Engineer: How does a small helical protein grip a surface where tryptophan and leucine sit among charged side chains that prefer water? That is the problem at this site on a bacterial NADAR domain-containing protein.

The target sequence is: MTKYLFFWGHEARPGAPVGKQCLSQWWEAPFTVDGRVYRTAEHFMMWGKALLFDDEDTAARVLAARTPGEAKALGRRVRGFVEQEWVARRLDIVVRGNLAKFGAHDDLRGFLLGTGDRVLVEASPLDRVWGIGLAADDERAADPASWLGLNLLGEALMEVRARLRPE

The starting minibinder is: QPLSDTEREMAAYIAMFIQALLPGISPSLRERLARRALAFVRRVQRGEVSPDDDDDDDDDDDDDDEELSDDERALLRELLRDIFR

Co-folded model of the target and the binder:
Amino acid sequence: MTKYLFFWGHEARPGAPVGKQCLSQWWEAPFTVDGRVYRTAEHFMMWGKALLFDDEDTAARVLAARTPGEAKALGRRVRGFVEQEWVARRLDIVVRGNLAKFGAHDDLRGFLLGTGDRVLVEASPLDRVWGIGLAADDERAADPASWLGLNLLGEALMEVRARLRPE
Amino acid sequence: QPLSDTEREMAAYIAMFIQALLPGISPSLRERLARRALAFVRRVQRGEVSPDDDDDDDDDDDDDDEELSDDERALLRELLRDIFR
Repeated sequence: MTKYLFFWGHEARPGAPVGKQCLSQWWEAPFTVDGRVYRTAEHFMMWGKALLFDDEDTAARVLAARTPGEAKALGRRVRGFVEQEWVARRLDIVVRGNLAKFGAHDDLRGFLLGTGDRVLVEASPLDRVWGIGLAADDERAADPASWLGLNLLGEALMEVRARLRPE
Repeated sequence: QPLSDTEREMAAYIAMFIQALLPGISPSLRERLARRALAFVRRVQRGEVSPDDDDDDDDDDDDDDEELSDDERALLRELLRDIFR
């Protein structure tokens, strides 16, 4: 029987132990890639998108964004955007950011590895690319054939989990 | 009825996105856009519309006491496009 972990949302009670909210691209957990600090995995993804299309001004504004929502909005405005190129590169960019995020924080890495072999599913009713386009309480969420989205964040996180496992 | 955890997360996400994209709009417009965006997201979740449908072809079932102008409808379309992308 396939076991799932549904996640969506980045809000947690103050002082609570690390939970599934840490899987969100919007979770605040600063990490460093090549000497540059990113506040969330969303900031890293949108920075990577801007650089993919040589939009250095947008890349700088993403790094300065105060929230992941601002970073996402800036990513919508990346100049020189070519969808085929983004589709080809977006998963690798998100894997790279999440490797750094989960590698930098022992508590986050511990949570991710503790998910074992469960299928990680972003149950976002809003996102049909990174999530499944369904909330976790939807009957269809437990049936991949009925998903409305690609679950690319779940796929990226499972790849990161595999790569962070001790040998 | 209080909002479910899922509905609360949708509303919070929408509110953060409106603040990021449209920080200068009035509180009244912000509320109307947020309400309309949440309603549309719920319809998408129920399979009643596609997120790629930019049409504002609401039937006569809608509450129209808070009708949006043409410029405000354009803002709503851009907001929804950014939410679903």

Analyst: Every structure and outcome here is computed, and none comes from a binding experiment. Each mutant of the binder is compared with the incumbent, the best design so far. The starting design has no reliable placement on the target.

Engineer: What verdict would you give p.Phe17Met for binding the target?

Analyst: Favourable; predicted binding goes up, and this mutant becomes the incumbent. The binder now takes a defined position, with Met17 in helix 1 resting against the target's Trp26 and Lys72. A flexible, unbranched side chain probably fits where the rigid ring cannot.

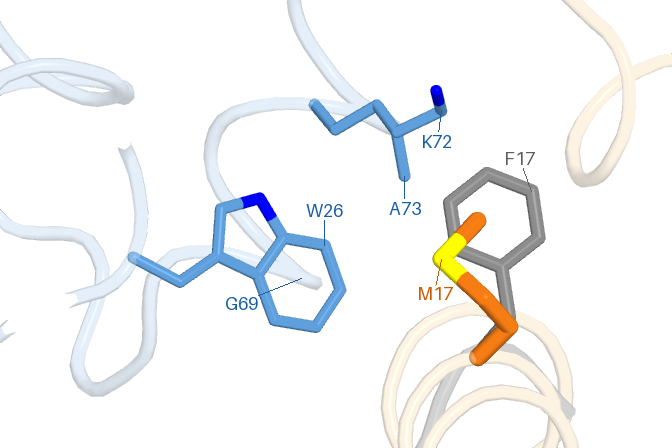
The mutation p.Phe17Met, with the old side chain gray, the new one orange, and target Trp26, Gly69, Lys72 and Ala73 blue. Here and below, any dashes link polar atoms that lie close in one sampled model; the description keeps to bonds found in a majority of the models.

Engineer: Does p.Glu9Gln + p.Asp82Ser + p.Arg85Gln hurt binding?

Analyst: No, it is predicted to help, and all three stay. Gln9 adds a hydrogen bond to the backbone of target Trp8. Ser82, in helix 3, trades salt bridges with target Arg76 and Arg77 for a hydrogen bond to Arg76. Gln85 hydrogen-bonds to that same arginine, where Arg85 places a like charge. Relieving that repulsion may help, though the contributions cannot be separated.

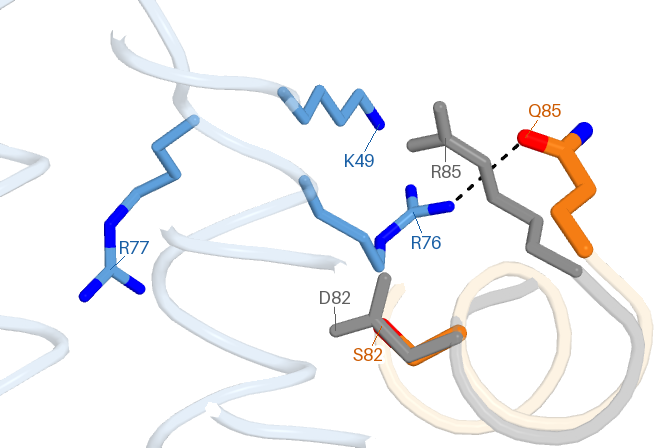
The mutations p.Asp82Ser + p.Arg85Gln with target Lys49, Arg76 and Arg77.

Engineer: With p.Asp5Ala + p.Ile83Val, would the complex be more or less stable?

Analyst: More stable, as modelled, so both are kept. Position 5 has no lasting contact, and position 83 lies against target Leu126 either way. The binder's Ser82 gains a backbone hydrogen bond to target Lys72, while its Glu78 loses a salt bridge to target Arg76. That exchange does not clearly explain the gain.

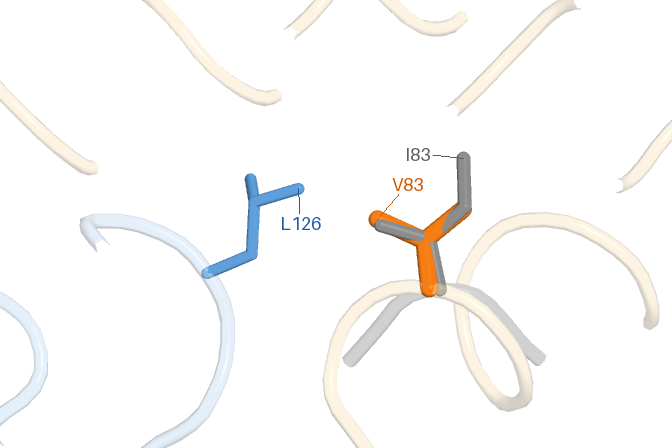
The mutation p.Ile83Val beside target Leu126.

Engineer: What's the binding verdict on p.Tyr13Lys + p.Phe84Val?

Analyst: Unfavourable: far weaker predicted binding, with no dependable placement. In the incumbent, which stays, Tyr13 contacts target Trp26 and Leu126 and hydrogen-bonds to target Lys72, while Phe84 also covers that leucine. Losing two rings and putting a positive charge near a lysine could each be costly.

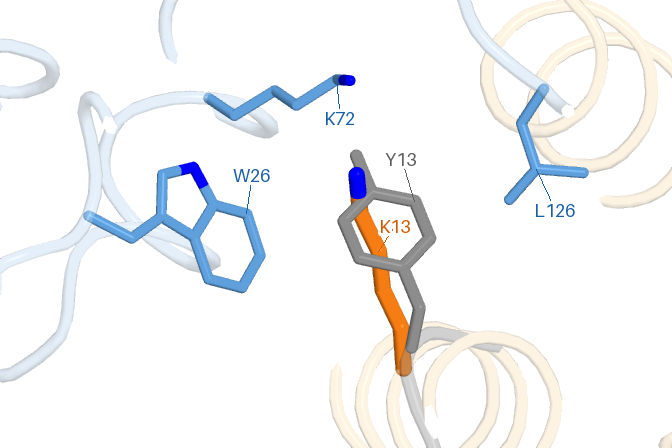
The mutation p.Tyr13Lys laid onto the earlier design's pose, with target Trp26, Lys72 and Leu126.

Engineer: How would you judge p.Gln9Val + p.Ala20Tyr + p.Val83Trp?

Analyst: Unfavourable; predicted binding falls sharply, and the mutant, lacking a settled position, is dropped. Valine cannot make Gln9's side-chain hydrogen bond to target Trp8. Ala20 sits against target Gly69 and Glu70, and Val83 against target Leu126, so large rings may crowd either spot.

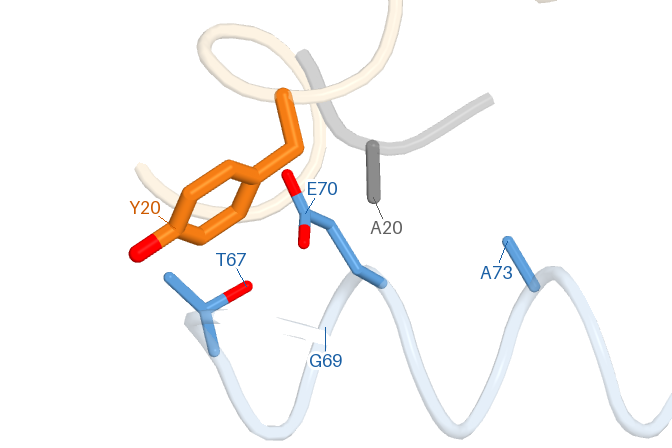
The mutation p.Ala20Tyr with target Thr67, Gly69, Glu70 and Ala73.

Engineer: Does p.Ala12Asp + p.Tyr13Phe harm binding?

Analyst: No, predicted binding is essentially unchanged, and the incumbent stays. Phe13 loses the hydrogen bond but lies against target Trp26, Lys72 and Leu126, suggesting that the ring matters more than the hydroxyl. Asp12 brings a like charge near target Glu11, and binder Ser82 loses its backbone bond to target Lys72, without evident net cost.

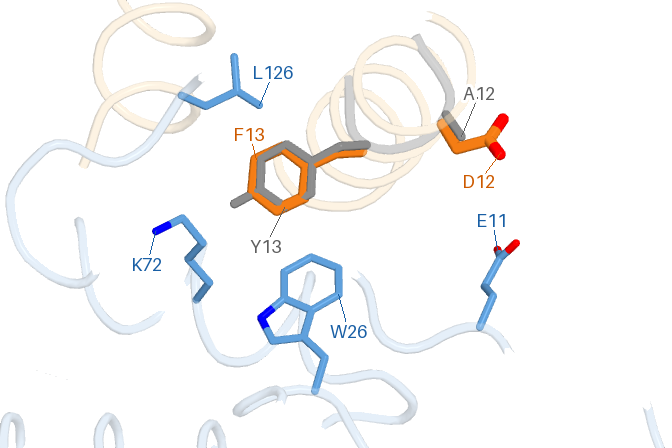
The mutations p.Ala12Asp + p.Tyr13Phe with target Glu11, Trp26, Lys72 and Leu126.

Engineer: Would p.Met16Ala + p.Val41Ala make the complex more or less stable?

Analyst: More stable in the prediction, and both carry forward. Ala16 gives up target His10 but keeps target Trp26, while Ala41 in helix 2 now only grazes target Leu126. Meanwhile binder Tyr13 gains packing against target Lys72, and binder Met17 against target Gly69 and Ala73. The smaller side chains may let helix 1 settle closer.

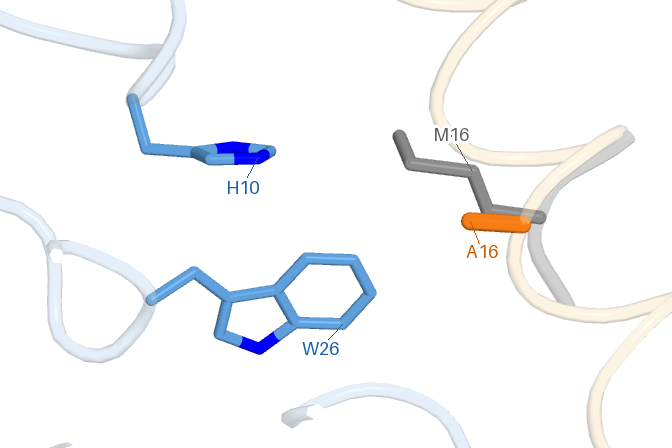
The mutation p.Met16Ala with target His10 and Trp26.

Engineer: What's the verdict on p.Ala16Trp + p.Met17Val?

Analyst: Unfavourable: much weaker computed binding and no credible docking, so neither is kept. Tryptophan may be too bulky where Ala16 meets target Trp26. Short, branched valine probably cannot match methionine's reach across target Trp26, Gly69, Lys72 and Ala73, and it suits a helix less well.

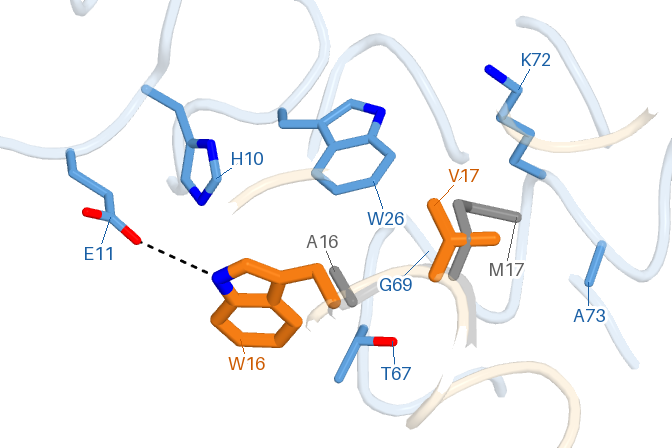
The mutations p.Ala16Trp + p.Met17Val among target residues including His10, Trp26, Gly69, Lys72 and Ala73.

Engineer: What verdict would you give p.Met10Glu + p.Gln45Lys + p.Phe84Arg?

Analyst: Unfavourable; expected binding drops steeply, the placement becomes uncertain, and the incumbent stands. Met10 nestles against target Trp8, Pro125 and Leu126, and Phe84 shares that leucine. Charges there would presumably have to shed water with little compensation. Gln45 only brushes target Pro125 and Ala135, making it a less obvious suspect.

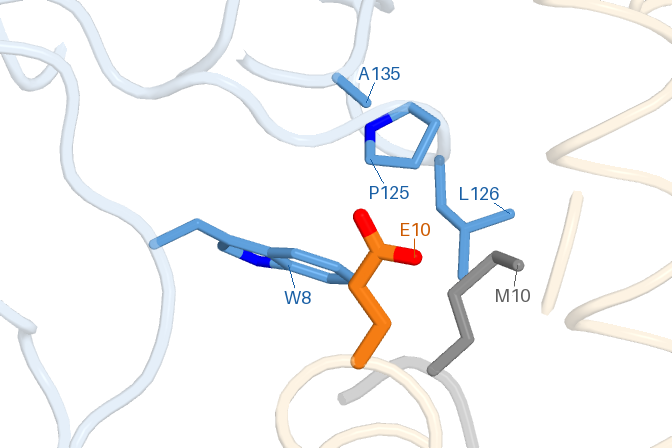
The mutation p.Met10Glu with target Trp8, Pro125, Leu126 and Ala135.

Engineer: Does p.Leu22Phe + p.Leu68Gly hurt binding?

Analyst: No, it helps in the prediction, and this is the new incumbent. Neither loop position 22 nor position 68 in helix 3 holds a contact with the target, before or after. Binder Gln85 gains a backbone-to-backbone hydrogen bond with target Arg128, so the effect may be indirect, by a route the contacts don't reveal.

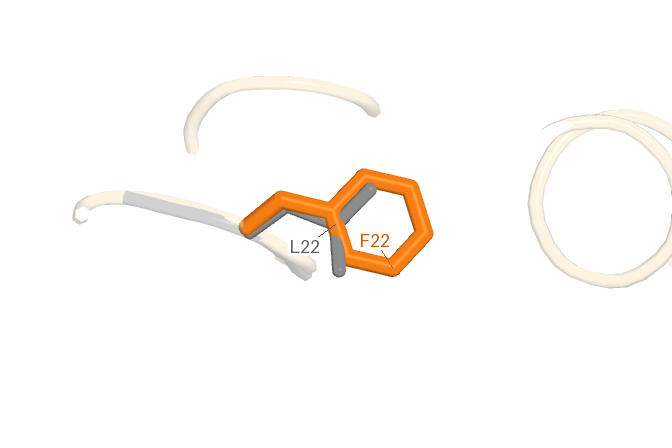
The mutation p.Leu22Phe, with no target residue near enough to draw.

Engineer: If p.Gln9Glu + p.Gln45Leu goes in, is the complex more or less stable?

Analyst: About equally stable, as computed, so neither is adopted. Glu9 still touches target Trp8, but loses the hydrogen bond and sits near the like charge of target Glu11. Leu45 meets target Pro125, and binder Ser82 loses its hydrogen bond to target Arg76. These effects may cancel, or all be small.

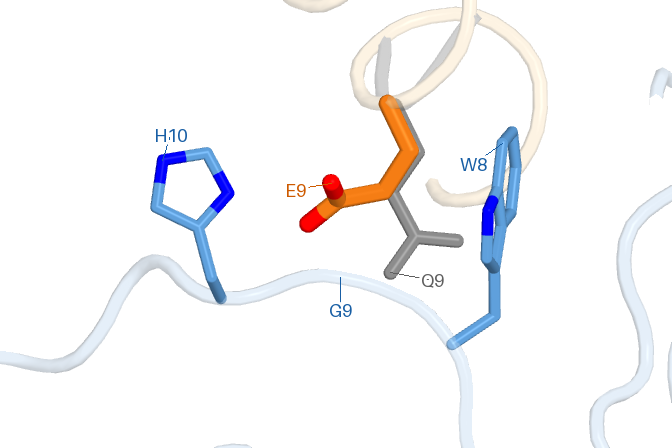
The mutation p.Gln9Glu with target Trp8, Gly9 and His10.

Engineer: What's the binding verdict on p.Leu21Ile?

Analyst: Indifferent: no real change is predicted, and Leu21 stays. At this end of helix 1, leucine rests on target Ala73, which isoleucine hardly reaches. The hydrogen bond from binder Ser82 to target Arg76 also goes, so neither contact appears essential.

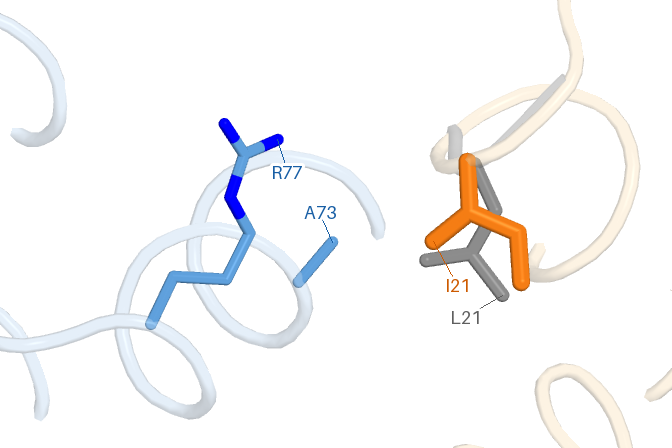
The mutation p.Leu21Ile with target Ala73 and Arg77.

Engineer: How would you rate p.Ala12Asp + p.Ala34Gly + p.Asp70Pro?

Analyst: Neutral; modelled binding is flat, and the incumbent remains. Position 12 skims target Glu11 with either side chain. Glycine and proline often destabilise helices, but positions 34 and 70, in helices 2 and 3, make no persistent target contact and no net penalty shows.

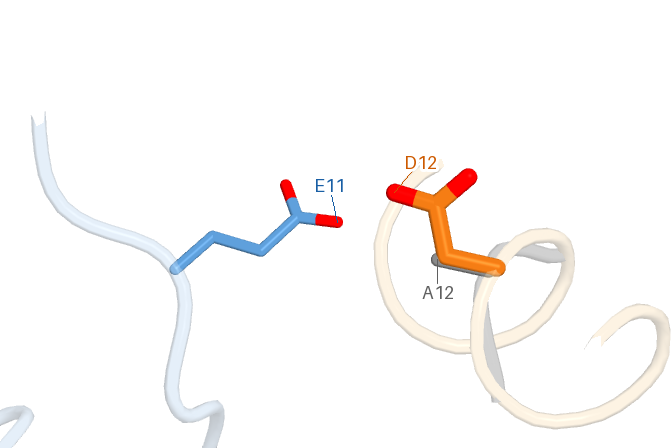
The mutation p.Ala12Asp beside target Glu11.

Engineer: Does p.Ser4Thr hurt binding?

Analyst: No, predicted binding is much the same, and serine stays. This loop position has no steady hold on the target either way, so the extra methyl group probably has nothing to engage.

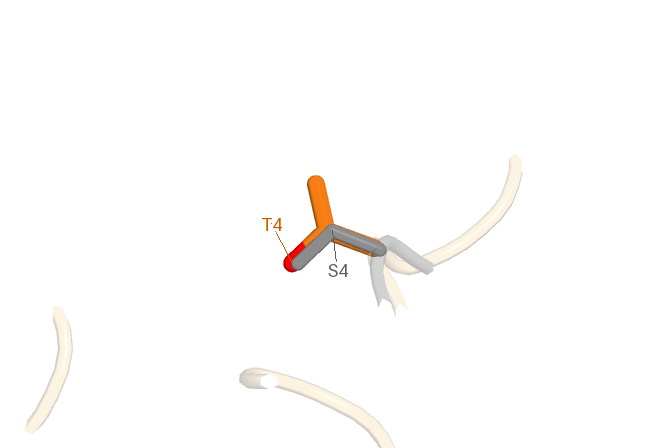
The mutation p.Ser4Thr, with no target residue in drawing range.

Engineer: Would the complex be more or less stable with p.Asp56Ala?

Analyst: About equally stable by prediction, so it is not retained. It removes one charge from the binder's long acidic loop, at a position where neither residue consistently meets the target.

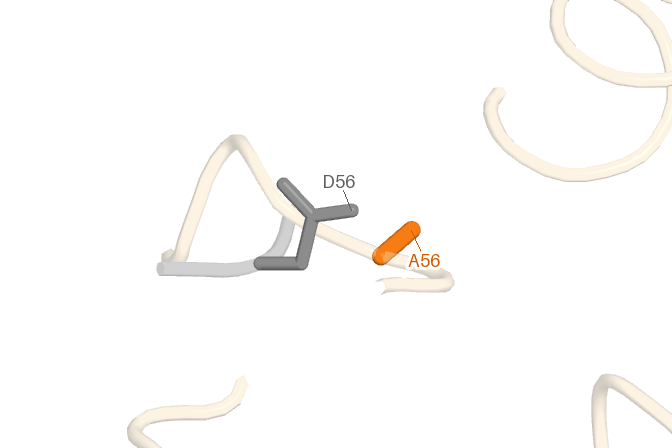
The mutation p.Asp56Ala, with the old binder laid onto the new pose and no target residue close enough to draw.

Engineer: What's the verdict on p.Met17Gln + p.Val83Arg?

Analyst: Unfavourable: far weaker modelled binding and no trustworthy placement, so the incumbent holds. Glutamine approaches methionine in length, but brings a polar amide to the patch around target Trp26 and Ala73. Arginine puts a charge where Val83 meets target Leu126. Either could spoil the nonpolar packing.

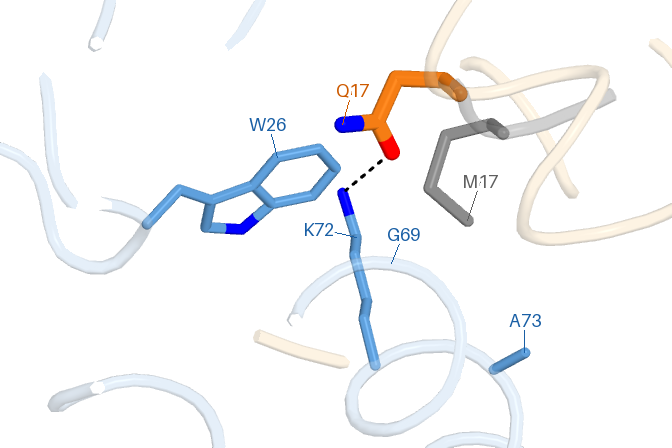
The mutation p.Met17Gln with target Trp26, Gly69, Lys72 and Ala73.

Engineer: What verdict would you give p.Tyr13Phe + p.Asp71Glu?

Analyst: Neutral; predicted binding is level, and neither is kept. The ring again contacts target Trp26, Lys72 and Leu126 without the hydrogen bond, supporting the idea that the hydroxyl is dispensable. Position 71 in helix 3 makes no stable contact, and binder Ser82 stops packing against target Arg76.

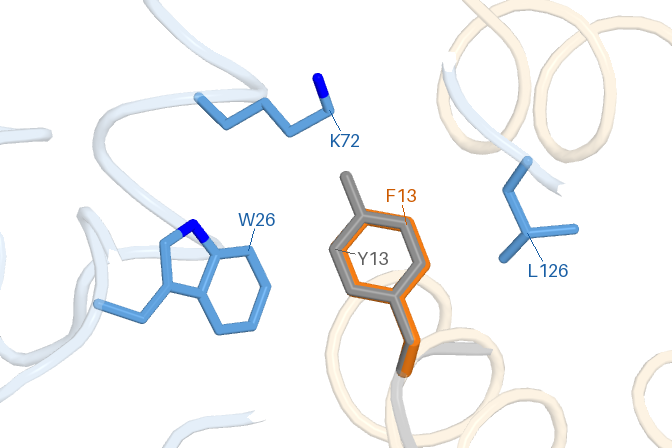
The mutation p.Tyr13Phe with target Trp26, Lys72 and Leu126.

Engineer: Does p.Leu21Asn + p.Pro51Asp harm binding?

Analyst: No, computed binding is essentially unchanged, so the incumbent stays. Asn21 only grazes target Ala73 and Arg77, while loop residue Asp51 adds a salt bridge to target Arg128. Binder Ser82 exchanges its contacts with target Arg76 for a backbone hydrogen bond to target Lys72, and binder Gln85 reaches target Trp130. A new salt bridge need not bring a net gain.

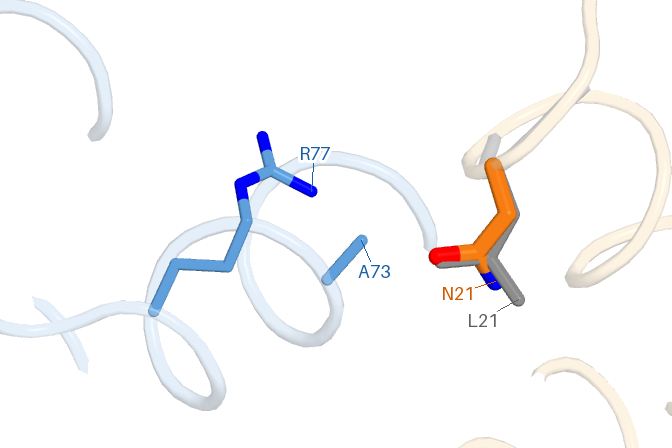
The mutation p.Leu21Asn with target Ala73 and Arg77.

Engineer: Which design comes out best overall?

Analyst: The incumbent completed by p.Leu22Phe + p.Leu68Gly, which has a confidently modelled interface and far better predicted binding than the start.

Its sequence is: QPLSATERQMAAYIAAMIQALFPGISPSLRERLARRALAFARRVQRGEVSPDDDDDDDDDDDDDDEEGSDDERALLRELLRSVFQ

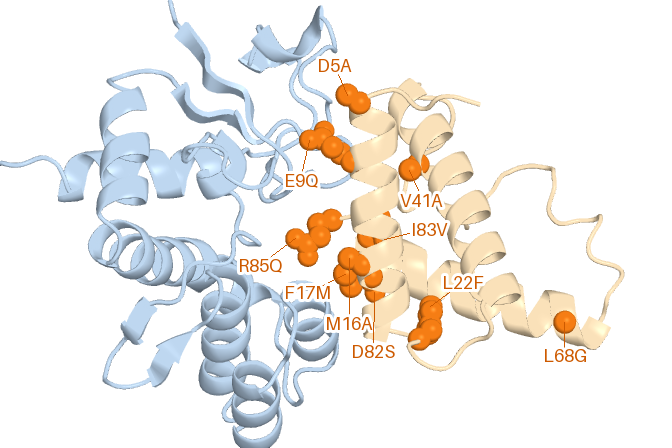
The whole final complex, with the target pale blue, the binder pale orange, and side chains that differ from the start as orange spheres.

Engineer: So what does this target want from a binder?

Analyst: The predictions favour a largely nonpolar face on helix 1. That means Met10 against target Trp8, Pro125 and Leu126, an aromatic ring at 13 spanning target Trp26 and Leu126, and flexible Met17 by target Trp26 and Lys72. Only Met17 shows its benefit in isolation. Small alanines appear to suit positions 16 and 20, while 9, 12 and 21 are more forgiving.

At the binder's other end, they favour hydrophobic Val83 and Phe84 around target Leu126, with neutral polar residues at 82 and 85. Ser82 meets target Arg76, and the backbone of Gln85 pairs with those of target Leu126 and Arg128.

They argue against charges at 10, 13, 83 and 84, large rings at 16, 17, 20 and 83, and a branched or polar residue at 17. Apart from Phe17, those warnings rest on combined mutations, so the blame at any one position remains an inference.